Researcher: How does a nanobody grip a surface where oily side chains lie among acidic ones and exposed backbone? Covering the first means finding partners for polar groups that lose their water. That is the problem at this site on protein ORFi of retron Ec67, from Escherichia coli.

The target is: MSTSKYPSEIKINPNKGGKAAIERLVEAYGFTTRQALADHLEVSKSTLANRYLRDTFPADWIIQCALETGTSLKWLTTGQGLKQSSLTVATEELPKFRLTAGKMIEDGSYVFDSSFLPANLSSPIVIQDGLVTYICDQKFSEVLDGHWLINIDGTYSIRKITKLPKGMIKITTTENSFECAFSDIEVVACIRSTIVSN

The starting nanobody is: EVQLVESGGGVVQPGGSLRLSCAASGFTIDKRYMYWYRQAAGIERELIASILSPSLILYVDSVKGRFTISRDNSENTMYLQMNSLRAEDTGLYYCATYPRRSYRGLGVWGQGTLVTVSS

This is the structural model for those sequences.
């Protein structure tokens, strides 16, 4: 019984599977003939035909195709799995900060599927404040009523801002509220998503 | 082709000042989150300062008030002004950025610049 060091151990036979692999290469490039594939790879028609007829596994051509087209290496190699690589799923990696006692402390990053994220993020960061995770954007045009990442004299917090007449604002915490001039605070980012862990 | 190169390190007496530079090529720094790290002998590399936007610049407590990050977008260069240097500031200083939209991206790092504070 063998014990694999790797979760997806694959064995490649250089003398088998070439015909099927060449057909997958033709498909992956969007060609209709093996002649078009040979032209693209800059190999002679006889070289391609010999690998095809002898079933010689074309590892070099598979590597080139995967790099050029983004087609799954696993699919090109074995014919199994999704033709599109899982590595072509659009993701974004955002810096994460823990907000503790008014300090923002670097805490690695999160990788998101892009479809999970709000649209049109320009300068995003992730803030973890206790059991609540915020996706914030540092680029915003106008401060409207709502929740914002703010800085008051070096202390960072996420607070509800309510605009008042004459350049005043009301800042609301969980226990109280106070009023100040808008110029008394620094608005750092808008809150675009809130994720609560229960 | 994305590259960061640090410079400006040297030997300085306690209480002295140095200005480190982090020159970027292959990308524009004004669209990137940028970081300064230092590594003292026998210690893991530690984050000491970051600039995420003009409104979000963070420092660890041990350098706050003494070190200042700045950018010059026309030169595509980030700076670290280090004042009131102490012996414990001795180490190899790196700048770094993290790729965006990377599936399993690693940080882009410079080779480091050595700062020695000796009495």
């Amino acid at each position: 019984m063998s014990t694999s060091k790797y979760p997806s151990e694959i064995k490649i036979n250089p003398n088998k599977g070439g015909k099927a692999a060449i057909e997958r290469l033709v498909e992956a490039y969007g060609f209709t003939t093996r002649q078009a594939l040979a032209d693209h790879l800059e190999v002679s028609k006889s070289t391609l035909a010999n690998r095809y007829l002898r079933d010689t596994f074309p590892a070099d051509w598979i590597i080139q195709c995967a790099l050029e087209t983004g087609t799954s290496l696993k699919w090109l190699t074995t014919g199994q799995g999704l033709k599109q690589s899982s590595l072509t799923v659009a993701t974004e990696e955002l810096p994460k900060f823990r907000l503790t006692a008014g300090k923002m402390i670097e805490d690695g990053s999160y990788v998101f599927d892009s479809s999970f994220l709000p649209a049109n993020l320009s300068s995003p960061i992730v803030i973890q404040d206790g059991l609540v995770t915020y996706i914030c954007d540092q680029k915003f045009s106008e401060v409207l009523d709502g929740h914002w990442l703010i800085n008051i004299d070096g202390t960072y917090s996420i607070r509800k801002i309510t605009k008042l007449p004459k350049g005043m604002i009301k800042i609301t915490t969980t226990e109280n509220s106070f009023e100040c001039a808008f110029s008394d605070i620094e608005v750092v980012a808008c809150i675009r998503s809130t994720i609560v862990s229960n | 082709e994305v590259q960061l190169v640090e410079s400006g390190g040297g030997v300085v007496q306690p209480g002295g000042s140095l200005r480190l530079s982090c020159a970027a090529s292959g990308f524009t720094i004004d669209k990137r989150y940028m970081y300064w790290y230092r590594q003292a002998a026998g210690i893991e590399r530690e984050l000491i300062a970051s600039i995420l936007s003009p409104s979000l610049i963070l420092y660890v407590d041990s350098v706050k008030g003494r070190f200042t990050i700045s950018r010059d977008n026309s030169e595509n260069t980030m700076y670290l002004q280090m004042n009131s240097l102490r012996a414990e500031d001795t180490g190899l200083y790196y700048c770094a950025t993290y790729p965006r939209r990377s599936y399993r991206g690693l940080g882009v790092w410079g080779q480091g610049t050595l700062v020695t504070v000796s009495s």

Modeller: All structures and outcomes here are computed predictions about the interface, not measurements. Numbering runs sequentially along each chain and follows no antibody scheme.

Researcher: The start is our working design. Its CDR3 residue Y103 rests against target L87. What does Y103->G do?

Modeller: It ranks slightly worse, so tyrosine stays. The variant cannot be placed reliably, which leaves the lost ring contact only a possible explanation.

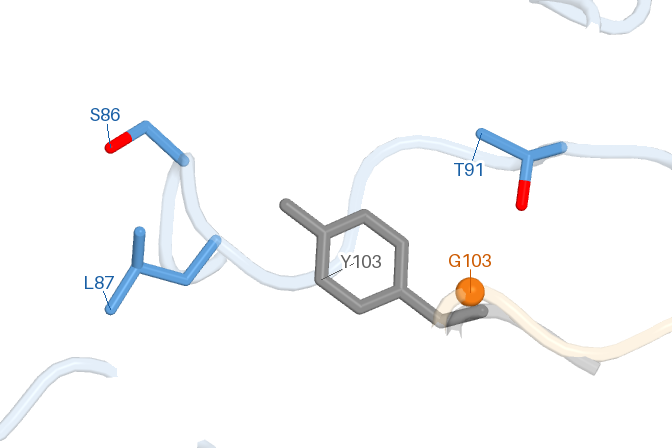
Y103->G near target S86, L87 and T91, with the old side chain gray, the new residue orange and target residues blue. Only one of the repeated predictions is pictured each time, with dashes for its possible hydrogen bonds; the text goes by what most predictions agree on, which may be fewer bonds.

Researcher: In CDR2, L52 touches target F97. What about L52->Y?

Modeller: The modelled interface improves greatly, and this becomes the working design. The binder shifts, and Y52 meets target P95, F97 and E106, hydrogen-bonding to E106 and, through its backbone, to Q138. Tyrosine probably suits this mixed patch by offering a ring to the nonpolar residues and a hydroxyl to the acid.

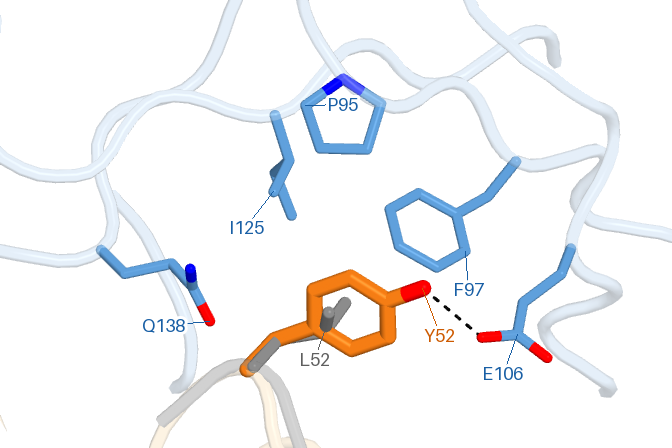
L52->Y with target P95, F97, E106, I125 and Q138.

Researcher: And Y52->R, replacing that ring beside target P95, F97 and E106?

Modeller: That ranks far worse, and Y52 remains. No dependable binding arrangement emerges. Arginine could in principle pair with the acid, but presumably fits the nonpolar neighbours poorly.

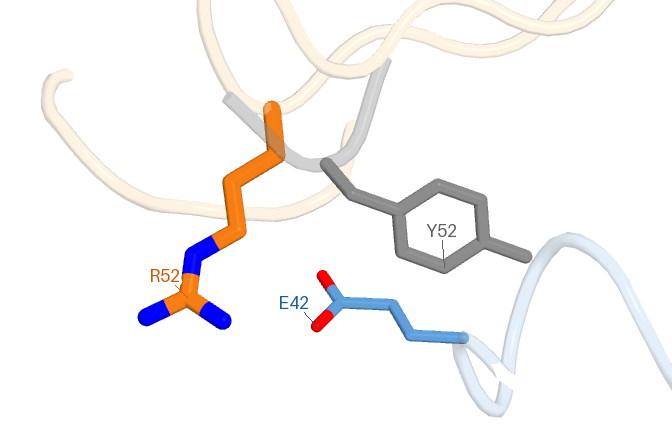
Y52->R with target E42, the old binder overlaid on the new pose.

Researcher: CDR2's S55 hydrogen-bonds to target E186 and lies against it and V188. How does S55->N fare?

Modeller: About the same, so serine is kept. Asparagine touches the same residues but bonds to the backbone of target V187 instead. Trading one hydrogen bond for another may be an even exchange, though contacts also change elsewhere.

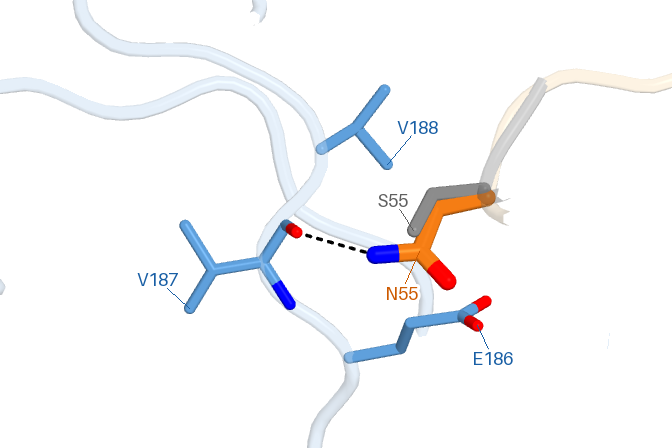
S55->N with target E186, V187 and V188, the old binder overlaid on the new pose.

Researcher: Binder Y103 now lies against target E93, P95 and S109, with a backbone hydrogen bond to E93. What does Y103->G do here?

Modeller: The ranking hardly moves, and the working design stands. Glycine only grazes E93, while binder G105 gains a backbone bond to target T69 and binder R101 reaches target P124. Those gains may offset the missing ring.

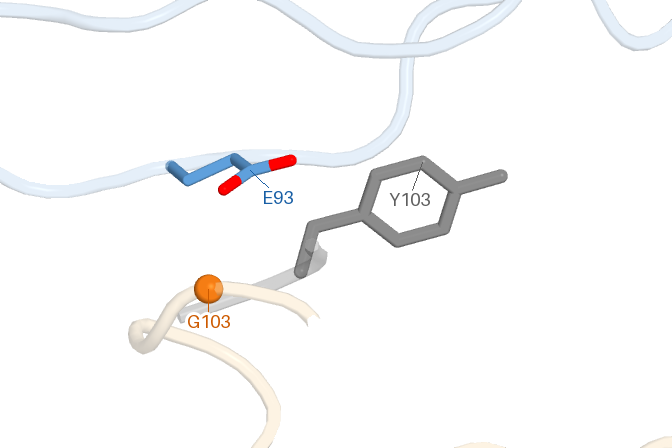
Y103->G with target E93, the old binder overlaid on the new pose.

Researcher: Take L58->F, Y98->R and S102->G together. CDR2's L58 contacts target F97, M104 and E106. In CDR3, Y98 has no stable partner and S102 brushes target E93.

Modeller: The combination is predicted to weaken binding sharply and is dropped. Its placement is uncertain, and this variant cannot tell us which mutation is responsible.

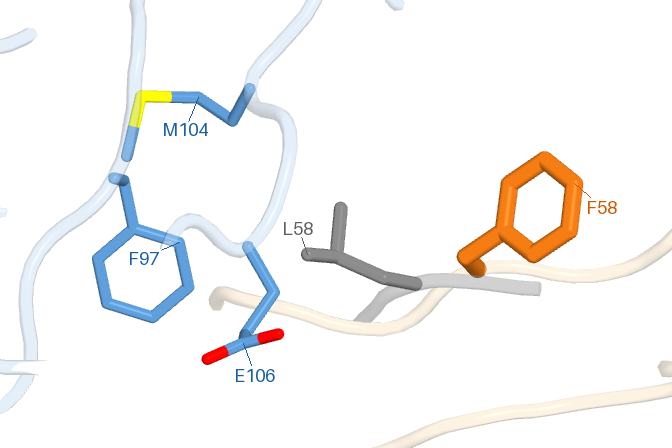
L58->F with target F97, M104 and E106.

Researcher: R104 in CDR3 only skims target E93 and S109. What happens with R104->V?

Modeller: The modelled interface deteriorates, so arginine stays. Valine finds no lasting contact, and the binder shifts. Its Y33 and R100 lose hydrogen bonds to target S123, although R100 gains a salt bridge to target E92. A branched, nonpolar side chain may suit these polar surroundings poorly.

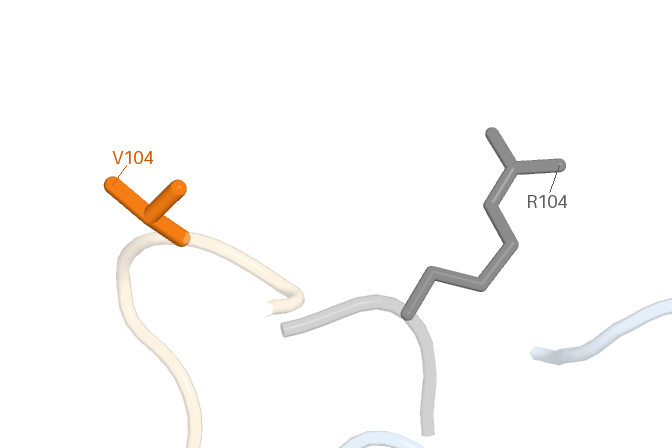
R104->V, the old binder overlaid on the new pose, with no target residue near enough to draw.

Researcher: What about Y98->R, R100->K and Y103->G, all in CDR3? Y98 lacks a steady contact, R100 hydrogen-bonds to target S123, and Y103 meets target E93, P95 and S109.

Modeller: This ranks better, and all three enter the working design. In a shifted pose, R98 bonds to the backbone of target E93, K100 keeps the S123 bond, and G103 lightly touches target T91 and E93. Arginine's reach may help while glycine makes room, but the gain belongs to the set.

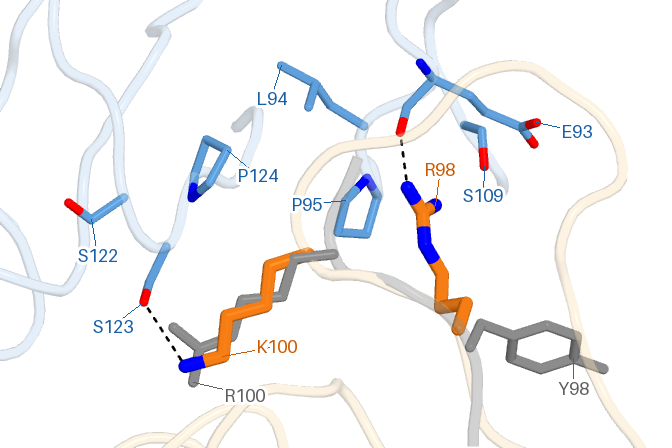
R100->K and Y98->R with target E93, L94, P95, S109 and S123.

Researcher: And L58->F alone, where the binder's leucine sits against target F97, M104 and E106?

Modeller: Predicted binding is essentially unchanged, and leucine is retained. Phenylalanine touches the same residues, so the patch seems to accept a ring without rewarding it.

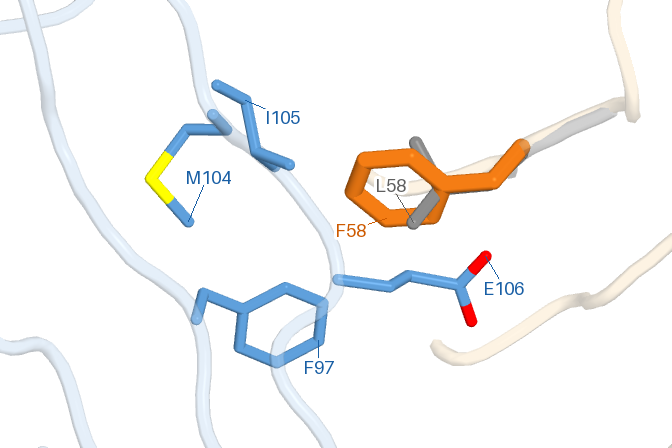
L58->F with target F97, M104, I105 and E106, the old binder overlaid on the new pose.

Researcher: Binder Y52 still covers target P95 and F97 and bonds to E106. How does Y52->R do with the altered CDR3?

Modeller: It ranks far worse and is discarded. Again the binder has no reliable placement, which suggests that a positive charge cannot substitute for this aromatic ring in either background.

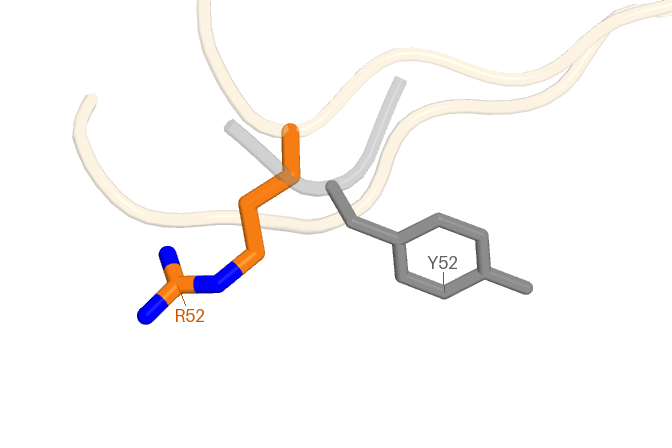
Y52->R, the old binder overlaid on the new pose, with no target residue near enough to draw.

Researcher: Binder G103 makes only glancing contact with target T91 and E93. What does G103->H change?

Modeller: The variant ranks level, so glycine stays. Histidine bonds to the backbone of target T91 and leans on E92. These added contacts bring no clear gain, for reasons the structure leaves open.

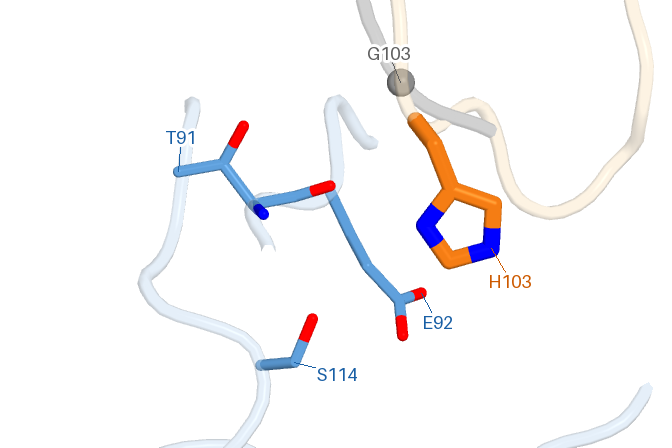
G103->H with target T91, E92 and S114.

Researcher: What about S55->N in this background, where the binder's serine still bonds to target E186 and touches V188?

Modeller: There is no appreciable difference, and S55 remains. Asparagine again bonds to the backbone of target V187, and the binder's N-terminus picks up target F31, A36 and D39. Either small polar residue appears adequate.

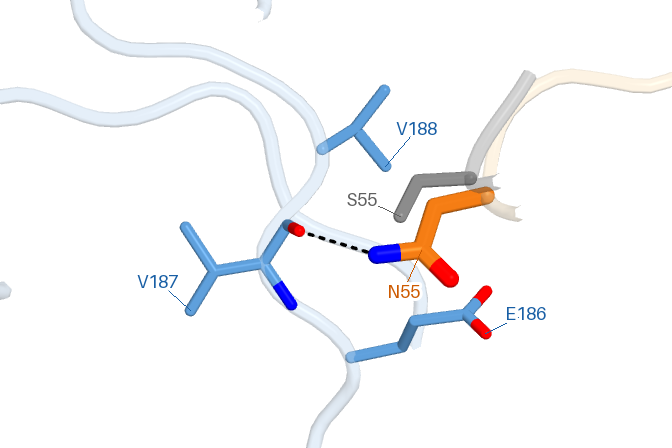
S55->N beside target E186, V187 and V188, the old binder overlaid on the new pose.

Researcher: Binder K100 lies against target S123 and hydrogen-bonds to it. What follows from K100->T?

Modeller: The modelled interface holds about steady, and lysine is kept. Threonine bonds to the backbone of target S122, while binder Y33 regains a bond to S123. A shorter polar residue can apparently engage the same target loop.

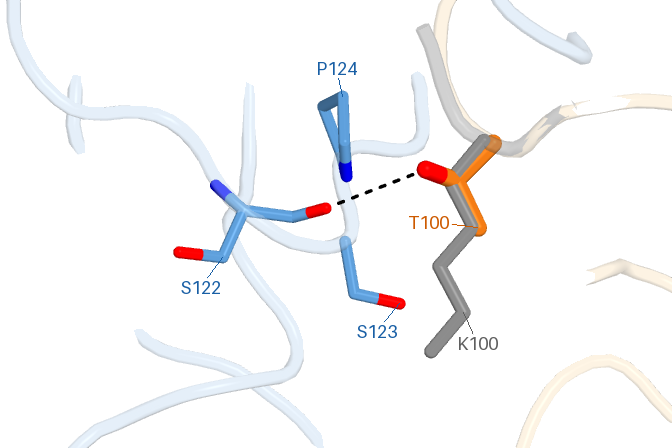
K100->T with target S122, S123 and P124.

Researcher: And K100->L, at that same contact with target S123?

Modeller: It is predicted to weaken binding, so K100 stays. Leucine merely brushes target L94, S122, S123 and P124, and binder Y52 loses its bond to target E106. Leucine's side chain cannot hydrogen-bond, which may explain why it does less well than lysine or threonine.

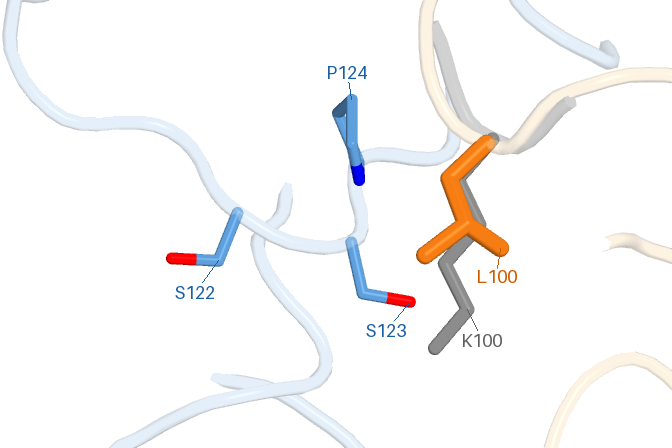
K100->L with target S122, S123 and P124.

Researcher: Binder S102 grazes target T91, E92 and E93. How does S102->N compare?

Modeller: It ranks slightly better and joins the working design. The backbone of N102 bonds to target E92, and binder R104 gains a bond to target T91. Since neither bond uses the new side chain, the benefit may come from how the loop settles.

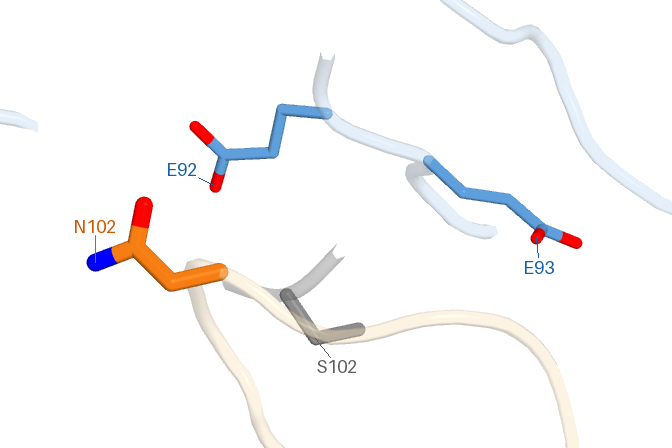
S102->N with target E92 and E93.

Researcher: With binder R104 now bonded to target T91, what does R104->N do?

Modeller: The mutation is predicted to strengthen binding and is carried forward. N104 only skims target A28, Y29 and Q84, but binder N102 now bonds to the backbone of target T91 and rests against E92. A compact polar residue may let the loop fit more closely. Shortening alone seems insufficient, since valine ranks worse in an earlier background.

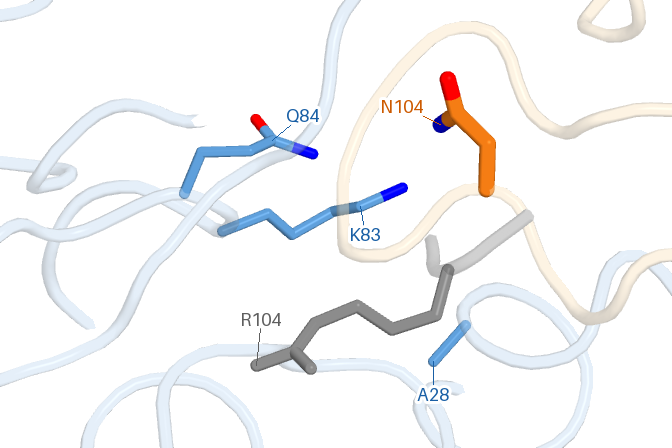
R104->N with target A28, K83 and Q84, the old binder overlaid on the new pose.

Researcher: K100->R restores the binder's starting residue where lysine bonds to target S123. What is the result?

Modeller: The modelled interface deteriorates greatly, and lysine remains. Arginine keeps the S123 contacts, so those do not explain it. The pose shifts, however: binder R98 loses a salt bridge to target E93 and its contact with P95, and binder N102 loses its bond to target T91. The bulkier tip may no longer fit the remodelled CDR3.

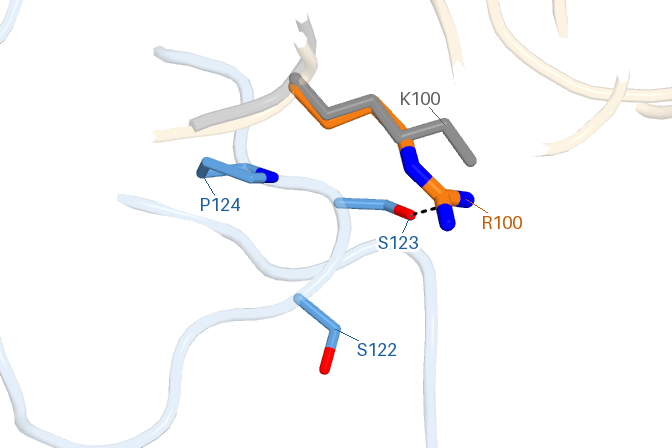
K100->R with target S122, S123 and P124.

Researcher: What about L58->M, where the binder's leucine meets target F97, M104 and E106?

Modeller: It ranks far worse, so leucine stays. There is no trustworthy pose to explain why. With phenylalanine tolerated earlier, methionine's flexibility is a more plausible cause than its size, but that is a guess.

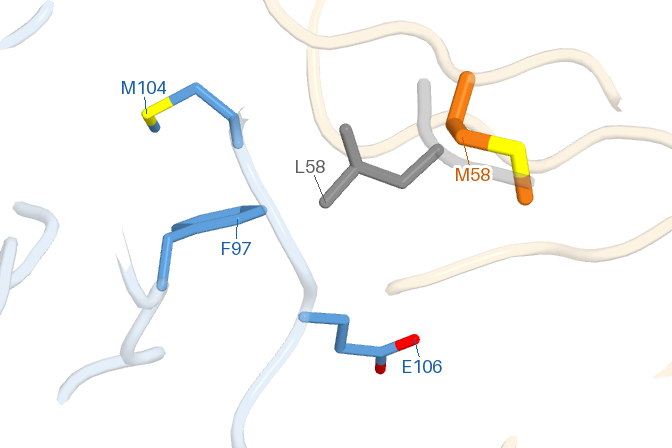
L58->M with target F97, M104 and E106.

Researcher: CDR2's L56 nestles against target F97, M104 and Y156. How does L56->F fare?

Modeller: Predicted binding weakens greatly, and L56 is kept. The binder adopts a different pose, with F56 against target E92, L94, L121 and P124. The ring is probably too bulky for the leucine's niche.

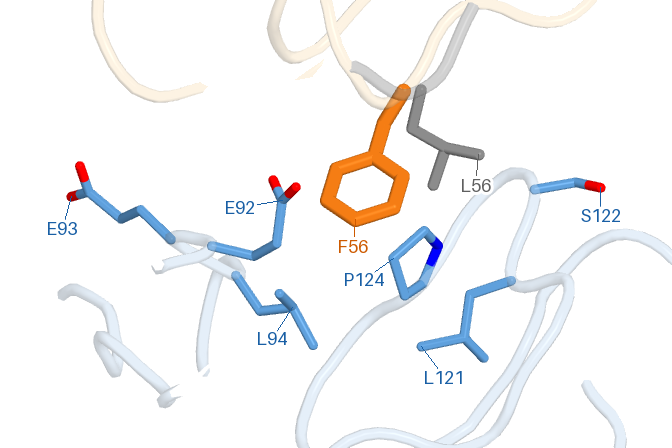
L56->F with target E92, L94, L121 and P124, the old binder overlaid on the new pose.

Researcher: Which design comes out best overall?

Modeller: The one carrying L52->Y, Y98->R, R100->K, S102->N, Y103->G and R104->N. It ranks far better than the start, and its interface is predicted with confidence.

Its sequence is: EVQLVESGGGVVQPGGSLRLSCAASGFTIDKRYMYWYRQAAGIERELIASIYSPSLILYVDSVKGRFTISRDNSENTMYLQMNSLRAEDTGLYYCATRPKRNGNGLGVWGQGTLVTVSS

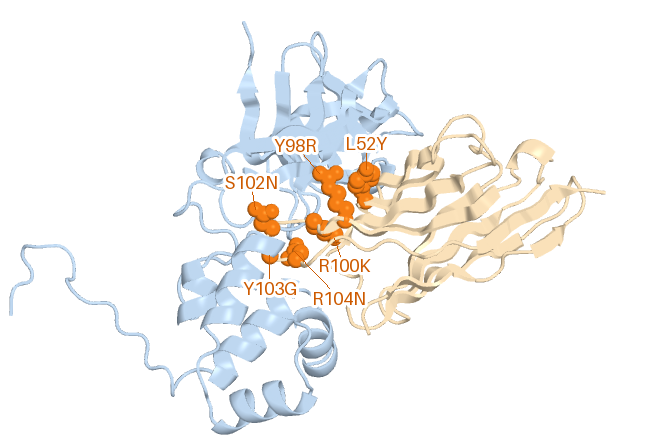
The final complex, with the target pale blue, the binder pale orange and side chains that differ from the start as orange spheres.

Researcher: So what does this target want from a binder?

Modeller: The predictions favor a closely fitted CDR2 over the patch around target F97. Binder Y52 supplies a ring and a hydrogen bond to target E106, while leucines at 56 and 58 cover target F97 and M104, with phenylalanine tolerated at 58. Beside them, serine or asparagine at 55 meets target E186, and CDR1's Y33, never varied, holds target P95 and the backbone of S123 and P124.

In CDR3 they favor polar partners for the target's acidic strand and exposed backbone. Binder R98 pairs with target E93, R101 with target E92, and K100 with target S123. Asparagines suit binder positions 102 and 104, while 103 is fairly permissive.

On the binder, the predictions argue against arginine at 52, phenylalanine at 56, methionine at 58, leucine at 100 and valine at 104. Once CDR3 is remodelled they also disfavor arginine at 100, so even a swap that conserves charge needs judging within the loop around it.